# Swapping residues in an antibody Fv against PAP11

The target is probable plastid-lipid-associated protein 11, chloroplastic (PAP11), from Arabidopsis thaliana.

Target sequence: CSIFANPAQRAKRKLLELISEEDRGLRTQKDPKKRDEIVNAIESMTVIGRSSITTDDSLSATWRLLWTTEKEQLFIIEKAGLFGTTAGDVLQVIDVNKRILNNVITFPPDGVFFVRSDIDIASPQRVNFRFNSAVLRGKNWELPLPPFGKGWFENVYMDGEIRVAKDIRGDYLIVDRAPYNWTESFV

Starting Fv, numbered sequentially along each chain: VH: QVQLQESGPGLVKPSQTLSLTCTVSGYTFTSYYIHWVRQAPGQGLEWMGSINPSGGSTSYNQKFKDRLTISKDTSKNQVVLTMTNMDPVDTATYYCARDSGYYLFYYGMDVWGHGTLVTVSS VL: DIVMTQTPLSLPVTPGEPASISCRASQSVSSYLAWYQQKPGQAPRLLIYDASNRATGIPPRFSGSGYGTDFTLTINNIESEDAAYYFCQQYDNWPYTFGEGTKVEIK

A model of the two together, with the target as the first chain:
Amino acid sequence: CSIFANPAQRAKRKLLELISEEDRGLRTQKDPKKRDEIVNAIESMTVIGRSSITTDDSLSATWRLLWTTEKEQLFIIEKAGLFGTTAGDVLQVIDVNKRILNNVITFPPDGVFFVRSDIDIASPQRVNFRFNSAVLRGKNWELPLPPFGKGWFENVYMDGEIRVAKDIRGDYLIVDRAPYNWTESFV
Amino acid sequence: QVQLQESGPGLVKPSQTLSLTCTVSGYTFTSYYIHWVRQAPGQGLEWMGSINPSGGSTSYNQKFKDRLTISKDTSKNQVVLTMTNMDPVDTATYYCARDSGYYLFYYGMDVWGHGTLVTVSS
Amino acid sequence: DIVMTQTPLSLPVTPGEPASISCRASQSVSSYLAWYQQKPGQAPRLLIYDASNRATGIPPRFSGSGYGTDFTLTINNIESEDAAYYFCQQYDNWPYTFGEGTKVEIK
Repeated sequence: CSIFANPAQRAKRKLLELISEEDRGLRTQKDPKKRDEIVNAIESMTVIGRSSITTDDSLSATWRLLWTTEKEQLFIIEKAGLFGTTAGDVLQVIDVNKRILNNVITFPPDGVFFVRSDIDIASPQRVNFRFNSAVLRGKNWELPLPPFGKGWFENVYMDGEIRVAKDIRGDYLIVDRAPYNWTESFV
Repeated sequence: QVQLQESGPGLVKPSQTLSLTCTVSGYTFTSYYIHWVRQAPGQGLEWMGSINPSGGSTSYNQKFKDRLTISKDTSKNQVVLTMTNMDPVDTATYYCARDSGYYLFYYGMDVWGHGTLVTVSS
Repeated sequence: DIVMTQTPLSLPVTPGEPASISCRASQSVSSYLAWYQQKPGQAPRLLIYDASNRATGIPPRFSGSGYGTDFTLTINNIESEDAAYYFCQQYDNWPYTFGEGTKVEIK
């Protein structure tokens, strides 16, 4: 029945289908046609999300990576096997009220690489961040790493399930809300 | 030693398609974003677009979106600029430049090619 | 597009003296600003990023300052080799844009 069509839900479904088999972006790196399809679908989500506030309290969550073009994350995911492991969930843990963002790459069963950041809300859709510290942690050890840099990202679309973002370099990030909360304490 | 080198035709006729190649050496090709910037004679710099060579993701200046394509050939360590429907106002020196950024950061374009002059004339 | 306005467009200088170049953005770019030097017949050279951080290999006589809309490149103890065009570039918003340039000349 055509009367219950929801253009936003159709655009979201198409985006999620396009990224579902892309290995969080590793396969897309080798397929420019597929990348163009995904970017076009992101533009549709951008139009739908235009003028929405995507930096309110609902941004606070543990976000789990579905797809990205960001080369450093993809390199770490791809090369985890060199360290005898595979990359698990890749997360952004955001708390708007505490002004924090942690970028997390998990390496089950015990490994984690995470970067602590301060954030501030620059506009209804833009978040500025600055890295404070980085840590590489294993089962019985932890190695602090120097912090580096600052930047911004814009959440061009956000709902109760997913968030679509574009950053200062023109890279894209698509994440969903994890069904768990990640904390820095022992796991 | 890090080097970028532009190559391509120095003369293109109006309405034709320009193809320029940026060949990189001295570093891992996929580690750094590549930008294209042009400079008309006696004029300032104009950013055209960039590419992430790890996956070919591109960003374009909207001014050129309908006629500009930036692509890569990883086996040759090359980035290619293709621009259709050339016009005499497109006469410029075209540069490729390496983005010195890390993670989500942009730290400016730290290494530039020598540039190649493209004249668009009948 | 964010317009970057440089002043002066031409700056005659005497070696050993300081020089300052101004760059004004049409809207706030926070600290997302770079400065480049371009000598005649050469490609641009990155001097400053993030408004005030010197790029690798840049002599300390070059310094940058500013935030928001108003930025300054300062060259202390001008040397004859500093004769060049200088450009600011914002990277706060797409597309990236450059100032029109300032020609620094030794008088």

Every structure and binding outcome here is computed rather than measured.

## The heavy-chain loops and CDR-L3

The first variant swaps S to E at position 31 of VH and D to Q at position 92 of VL. The starting design has no reliable placement on PAP11, so neither old residue has contacts to assign. The variant ranks just as poorly. Adding an acid to CDR-H1 while removing one from CDR-L3 leaves the pose unresolved, and the start remains the incumbent, the design on which further swaps are made.

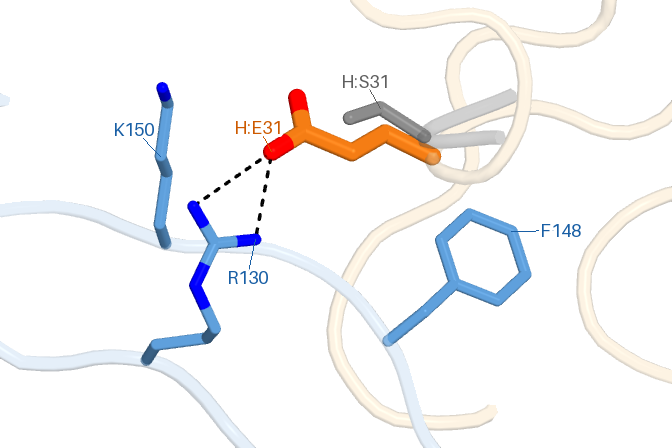
S to E at VH position 31 near target R130, F148 and K150, with the old binder laid onto the new pose, the old side chain gray, the new one orange and target residues blue. Here and below, any dashes link polar atoms that lie close in one sampled model; the text counts only contacts that most of the models share.

Next come S to W at position 50 and Y to D at position 103 of VH, in CDR-H2 and CDR-H3, again with no known partners. The ranking is no better, and the placement stays too uncertain to explain why.

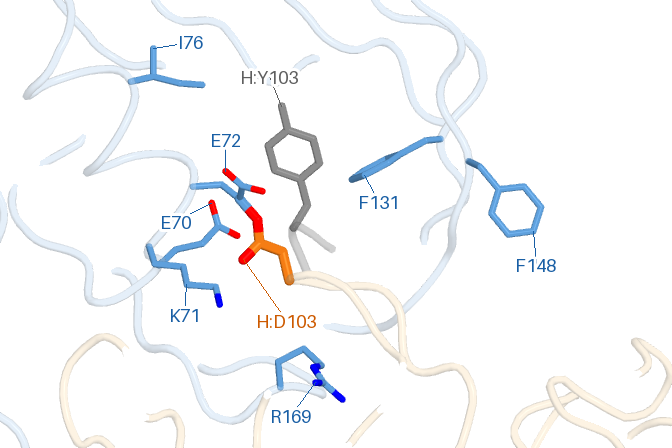
Y to D at VH position 103, with target residues including E70, E72, F131 and F148.

Another variant pairs Y to D at position 103 with L to F at position 104, neighbours in the still unplaced VH CDR-H3. It comes out level with the start, and the added ring brings no dependable pose.

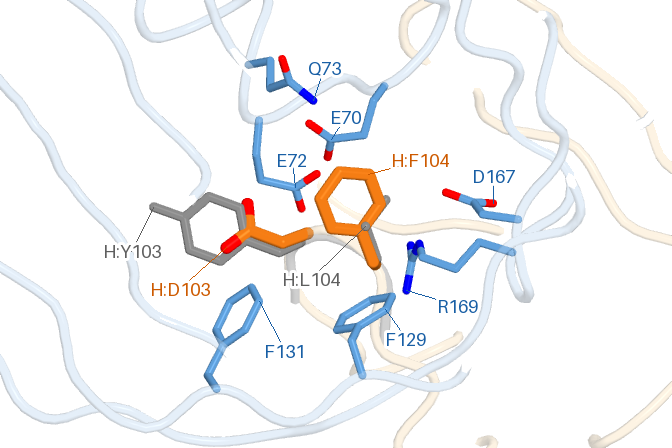
Y to D at VH position 103 and L to F at 104, near target E70, E72, F129 and F131.

In the same loop, Y to W at position 102 of VH accompanies Y to D at position 103. The prediction is as poor as before, and the pose as uncertain. Three variants with VH D103 have now brought no gain, though a start this poor could hide any harm the acid does.

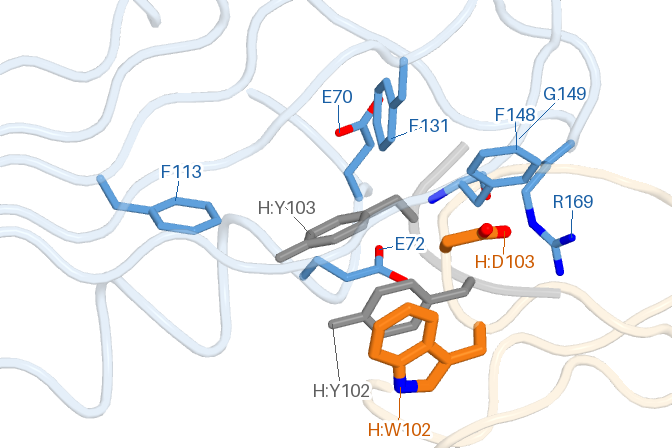
Y to W at VH position 102 and Y to D at 103, near target E70, E72, F113 and F148.

The next variant takes the unplaced start and swaps S to Y at position 57 and Y to W at position 103, both in VH. It ranks far higher and becomes the incumbent. A defined pose appears, with VH Y57 resting against target R35, V39, W67 and T69. VH W103 lies among target E70, E72, Q73, I76, F113 and F148, and its backbone hydrogen-bonds to E72 and R169. The two aromatic side chains plausibly anchor separate patches by covering nonpolar surface, although this variant cannot divide the credit.

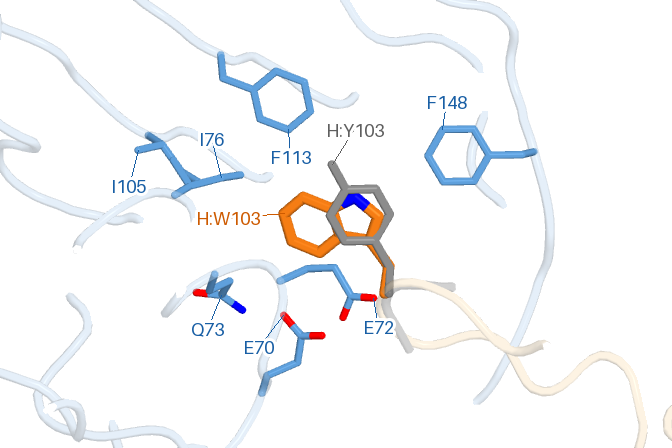
Y to W at VH position 103, among target E70, E72, Q73, I76, F113 and F148.

A single swap, W to Y at position 103 of VH, now replaces the indole that reaches target I76, F113 and F148. This is probably a predicted loss, so W stays. The tyrosine keeps both backbone hydrogen bonds and the contacts with target E70, E72 and Q73, but trades those three nonpolar partners for F131. Elsewhere, VH S54 meets target K71 and VH L104 leaves target D167. The smaller ring may cover less surface in this setting. Still, the pose survives with VH Y57 as the only difference from the start, suggesting that Y57 is enough to establish it.

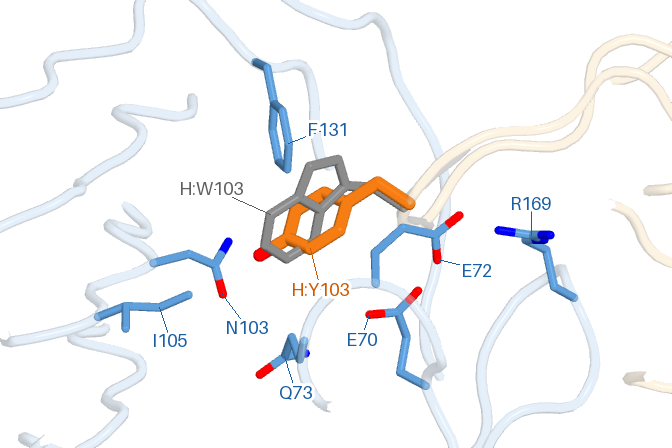
W to Y at VH position 103, beside target E70, E72, Q73, N103 and F131.

## The light-chain face and the neighbouring VH loops

Four swaps arrive together: Y to D at position 102 of VH and, in VL, S to D at position 30, S to D at position 31 and D to N at position 92. Beforehand, VH Y102 leans on target E72 and F148, VL S30 has no stable partner, and VL S31 hydrogen-bonds to target K150. VL D92 forms a salt bridge with target R126 and backbone hydrogen bonds to target R126 and W152.

The variant comes out ahead in the prediction, and all four swaps carry forward. VL D30 hydrogen-bonds to target N128, and VL D31 forms a salt bridge with target K150. VL N92 holds target R126 through hydrogen bonds alone and lets go of W152. VH D102 only grazes the target, VH W103 and F105 lose their backbone bonds to target R169, and VH F105 leaves target F129. Better polar pairing along CDR-L1 may outweigh these losses, but no swap is tested alone.

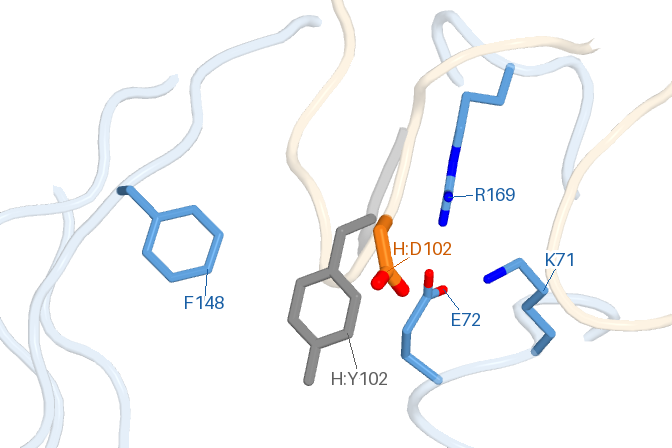
Y to D at VH position 102, with target K71, E72, F148 and R169.

The following variant swaps G to D at position 56 of VH and Y to F at position 96 of VL. The glycine's backbone hydrogen-bonds to target R35, while the tyrosine bonds to the backbone of target I168. The predicted loss is large, and the incumbent stays. No trustworthy pose remains to inspect. Glycine permits backbone shapes that other residues adopt less easily, and phenylalanine lacks tyrosine's hydroxyl, so either swap could be responsible.

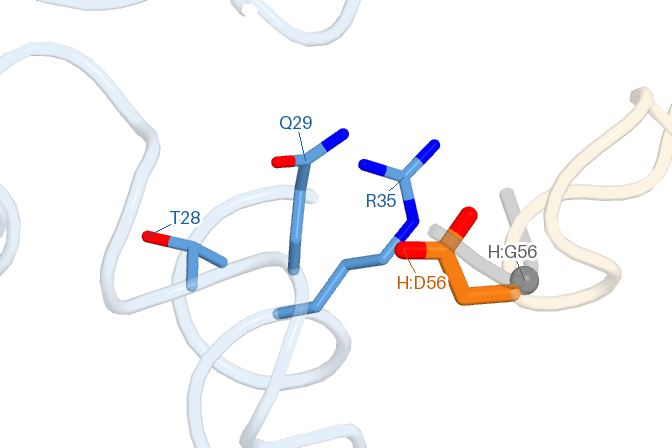
G to D at VH position 56, near target T28, Q29 and R35.

Three VH swaps follow: S to D at position 31, D to S at position 102 and W to Y at position 103. In the incumbent, S31 bonds through its backbone to target K71, and D102 brushes target E72 and R169. W103 contacts target E72, I76 and F148, with a backbone bond to E72.

This variant ranks slightly higher and takes over. Contacts at VH positions 31 and 102 are unchanged. VH Y103 keeps the backbone bond, sits against target E70, E72, Q73 and F131, and hydrogen-bonds to target N103, while VH F105 regains target F129. The new hydrogen bond may help, as may removing an acid near target E72. Since W to Y alone probably ranks lower in the earlier design, either its effect depends on its neighbours or the other swaps compensate for it.

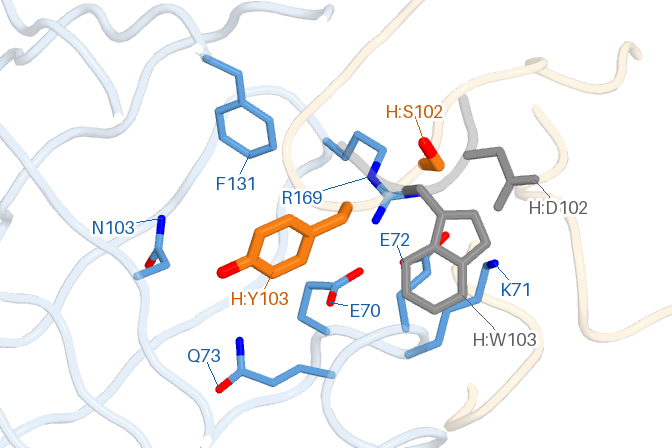
W to Y at VH position 103 and D to S at 102, with target E70, E72, Q73, N103, F131 and R169.

## Around target K71 and the stretch from K166 to G170

Within VH, the next variant swaps D to S at position 31, S to N at position 59 and S to D at position 102. D31 has its backbone bond to target K71, S59 skims target K166, R169 and G170, and S102 lies loosely by target E72 and R169. The prediction hardly moves, leaving the incumbent in place.

VH S31 keeps the backbone bond, and VH N59 hydrogen-bonds to target K166. VH K65, L104 and Y107 gain contacts with target E43, E70 and F148, respectively. However, VH D102 puts a negative charge close to target E72, and VH Y103 loses its hold on target E70 and E72. The gains and losses appear to cancel.

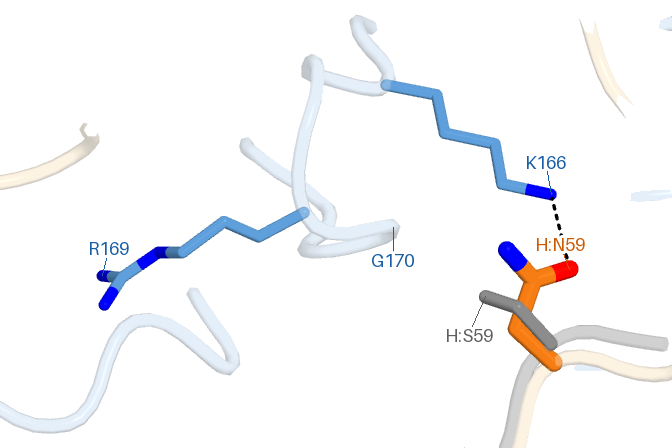
S to N at VH position 59, beside target K166, R169 and G170.

Another variant combines Y to H at position 32 and S to M at position 50 of VH with Y to W at position 32 of VL. VH Y32 scarcely reaches target K71, and VH S50 has no lasting contact. VL Y32 lies against target K150, G151, W152 and I168, hydrogen-bonding to N128 and the G151 backbone.

The result is a near tie, and none of the swaps is kept. VH H32 remains peripheral, VH M50 meets target R169, and VL W32 preserves the packing without either hydrogen bond. CDR-H3 also shifts: target F131 passes from VH Y103 to L104, and the loop drops contacts with target D167 and F129. The added bulk may merely offset what is lost.

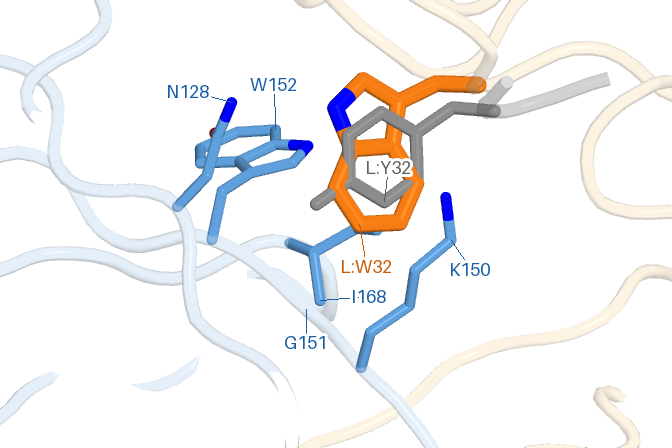
Y to W at VL position 32, among target N128, K150, G151, W152 and I168.

S to N at position 59 of VH now appears alone, replacing the serine that skims target K166, R169 and G170. It ranks about the same and is not carried forward. The hydrogen bond to target K166 forms again, and VH G101 and Y107 gain bonds to target R169 and F148, respectively. Meanwhile, VH Y103 loses target E72, and VL D30 ends up near the like-charged target D120. A new hydrogen bond, it seems, can be offset by shifts elsewhere.

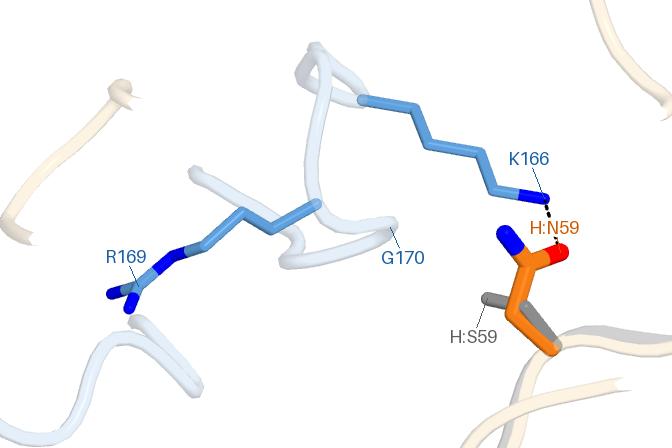
The single swap of S to N at VH position 59, with target K166, R169 and G170.

In CDR-H1, T to D at position 30 of VH replaces a residue in only glancing contact with target K71. The result is a predicted gain, making this variant the incumbent. The aspartate is just as peripheral, so its own contacts do not explain the outcome. Elsewhere, VH K65 forms a salt bridge with target E43, VH D99 forms another with target R169, and the VH G101 backbone bonds to that same arginine. The added charge may act indirectly, by adjusting how the Fv sits.

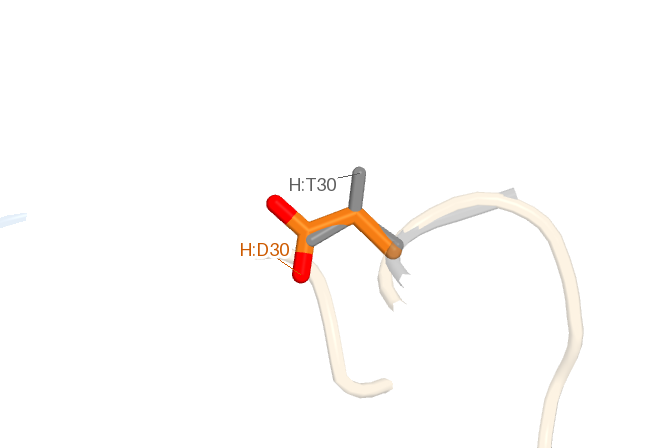
T to D at VH position 30, with no target residue close enough to be drawn.

In CDR-L3, Y to L at position 96 of VL replaces the tyrosine that bonds to the backbone of target I168. The variant comes out behind in the prediction, so tyrosine stays. Leucine finds no consistent partner, VH D99 and G101 lose their bonds to target R169, and VH Y103 switches its hydrogen bond from target N103 to Q73. Both variants lacking the hydroxyl at VL position 96 rank lower, which suggests that it helps seat this target loop, though leucine also removes the ring.

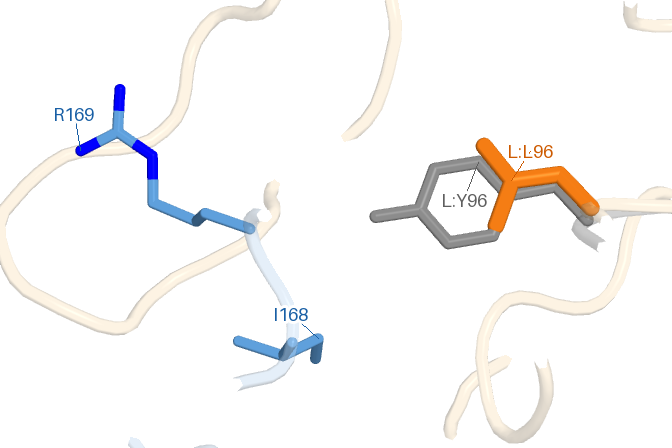
Y to L at VL position 96, beside target I168 and R169.

## The whole interface

The best design overall is: VH: QVQLQESGPGLVKPSQTLSLTCTVSGYTFDDYYIHWVRQAPGQGLEWMGSINPSGGYTSYNQKFKDRLTISKDTSKNQVVLTMTNMDPVDTATYYCARDSGSYLFYYGMDVWGHGTLVTVSS VL: DIVMTQTPLSLPVTPGEPASISCRASQSVDDYLAWYQQKPGQAPRLLIYDASNRATGIPPRFSGSGYGTDFTLTINNIESEDAAYYFCQQYNNWPYTFGEGTKVEIK

It ranks far higher than the start and has a confidently predicted interface. It carries D30, D31, Y57 and S102 in VH, and D30, D31 and N92 in VL, with VH position 103 back at its original tyrosine.

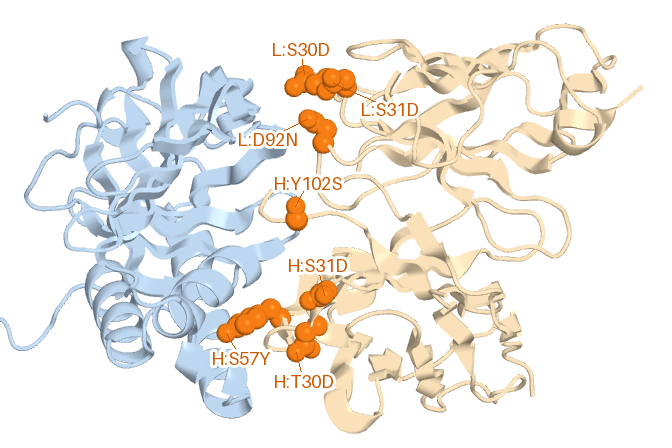
The whole final complex, with the target pale blue, the binder pale orange and side chains that differ from the start as orange spheres.

The predictions favor an aromatic side chain at VH position 57, where tyrosine covers target R35, V39, W67 and T69. They also favor a ring at VH position 103, with the choice of Y or W apparently depending on context. Beside it, the hydrophobic VH L104 and F105 cover target F129, F131, F148 and F153, while VL Y32 and W94 meet target W152 and I168.

Around these residues, the preferred design matches polar partners. VL D31 pairs with target K150, VH D99 with target R169 and VH K65 with target E43. Hydrogen bonds join VL D30 to target N128, VL N92 to target R126, VL Y96 to the target I168 backbone, and VH Y33 and N52 to target D171. Aspartate is also favored at VH position 30, despite little direct contact.

The predictions argue against removing the tyrosine at VL position 96 and, less certainly, against replacing the glycine at VH position 56. They give no support to an acid at VH position 103, next to target E70 and E72, and show no net benefit from extra bulk or hydrogen bonds that come at the cost of existing contacts.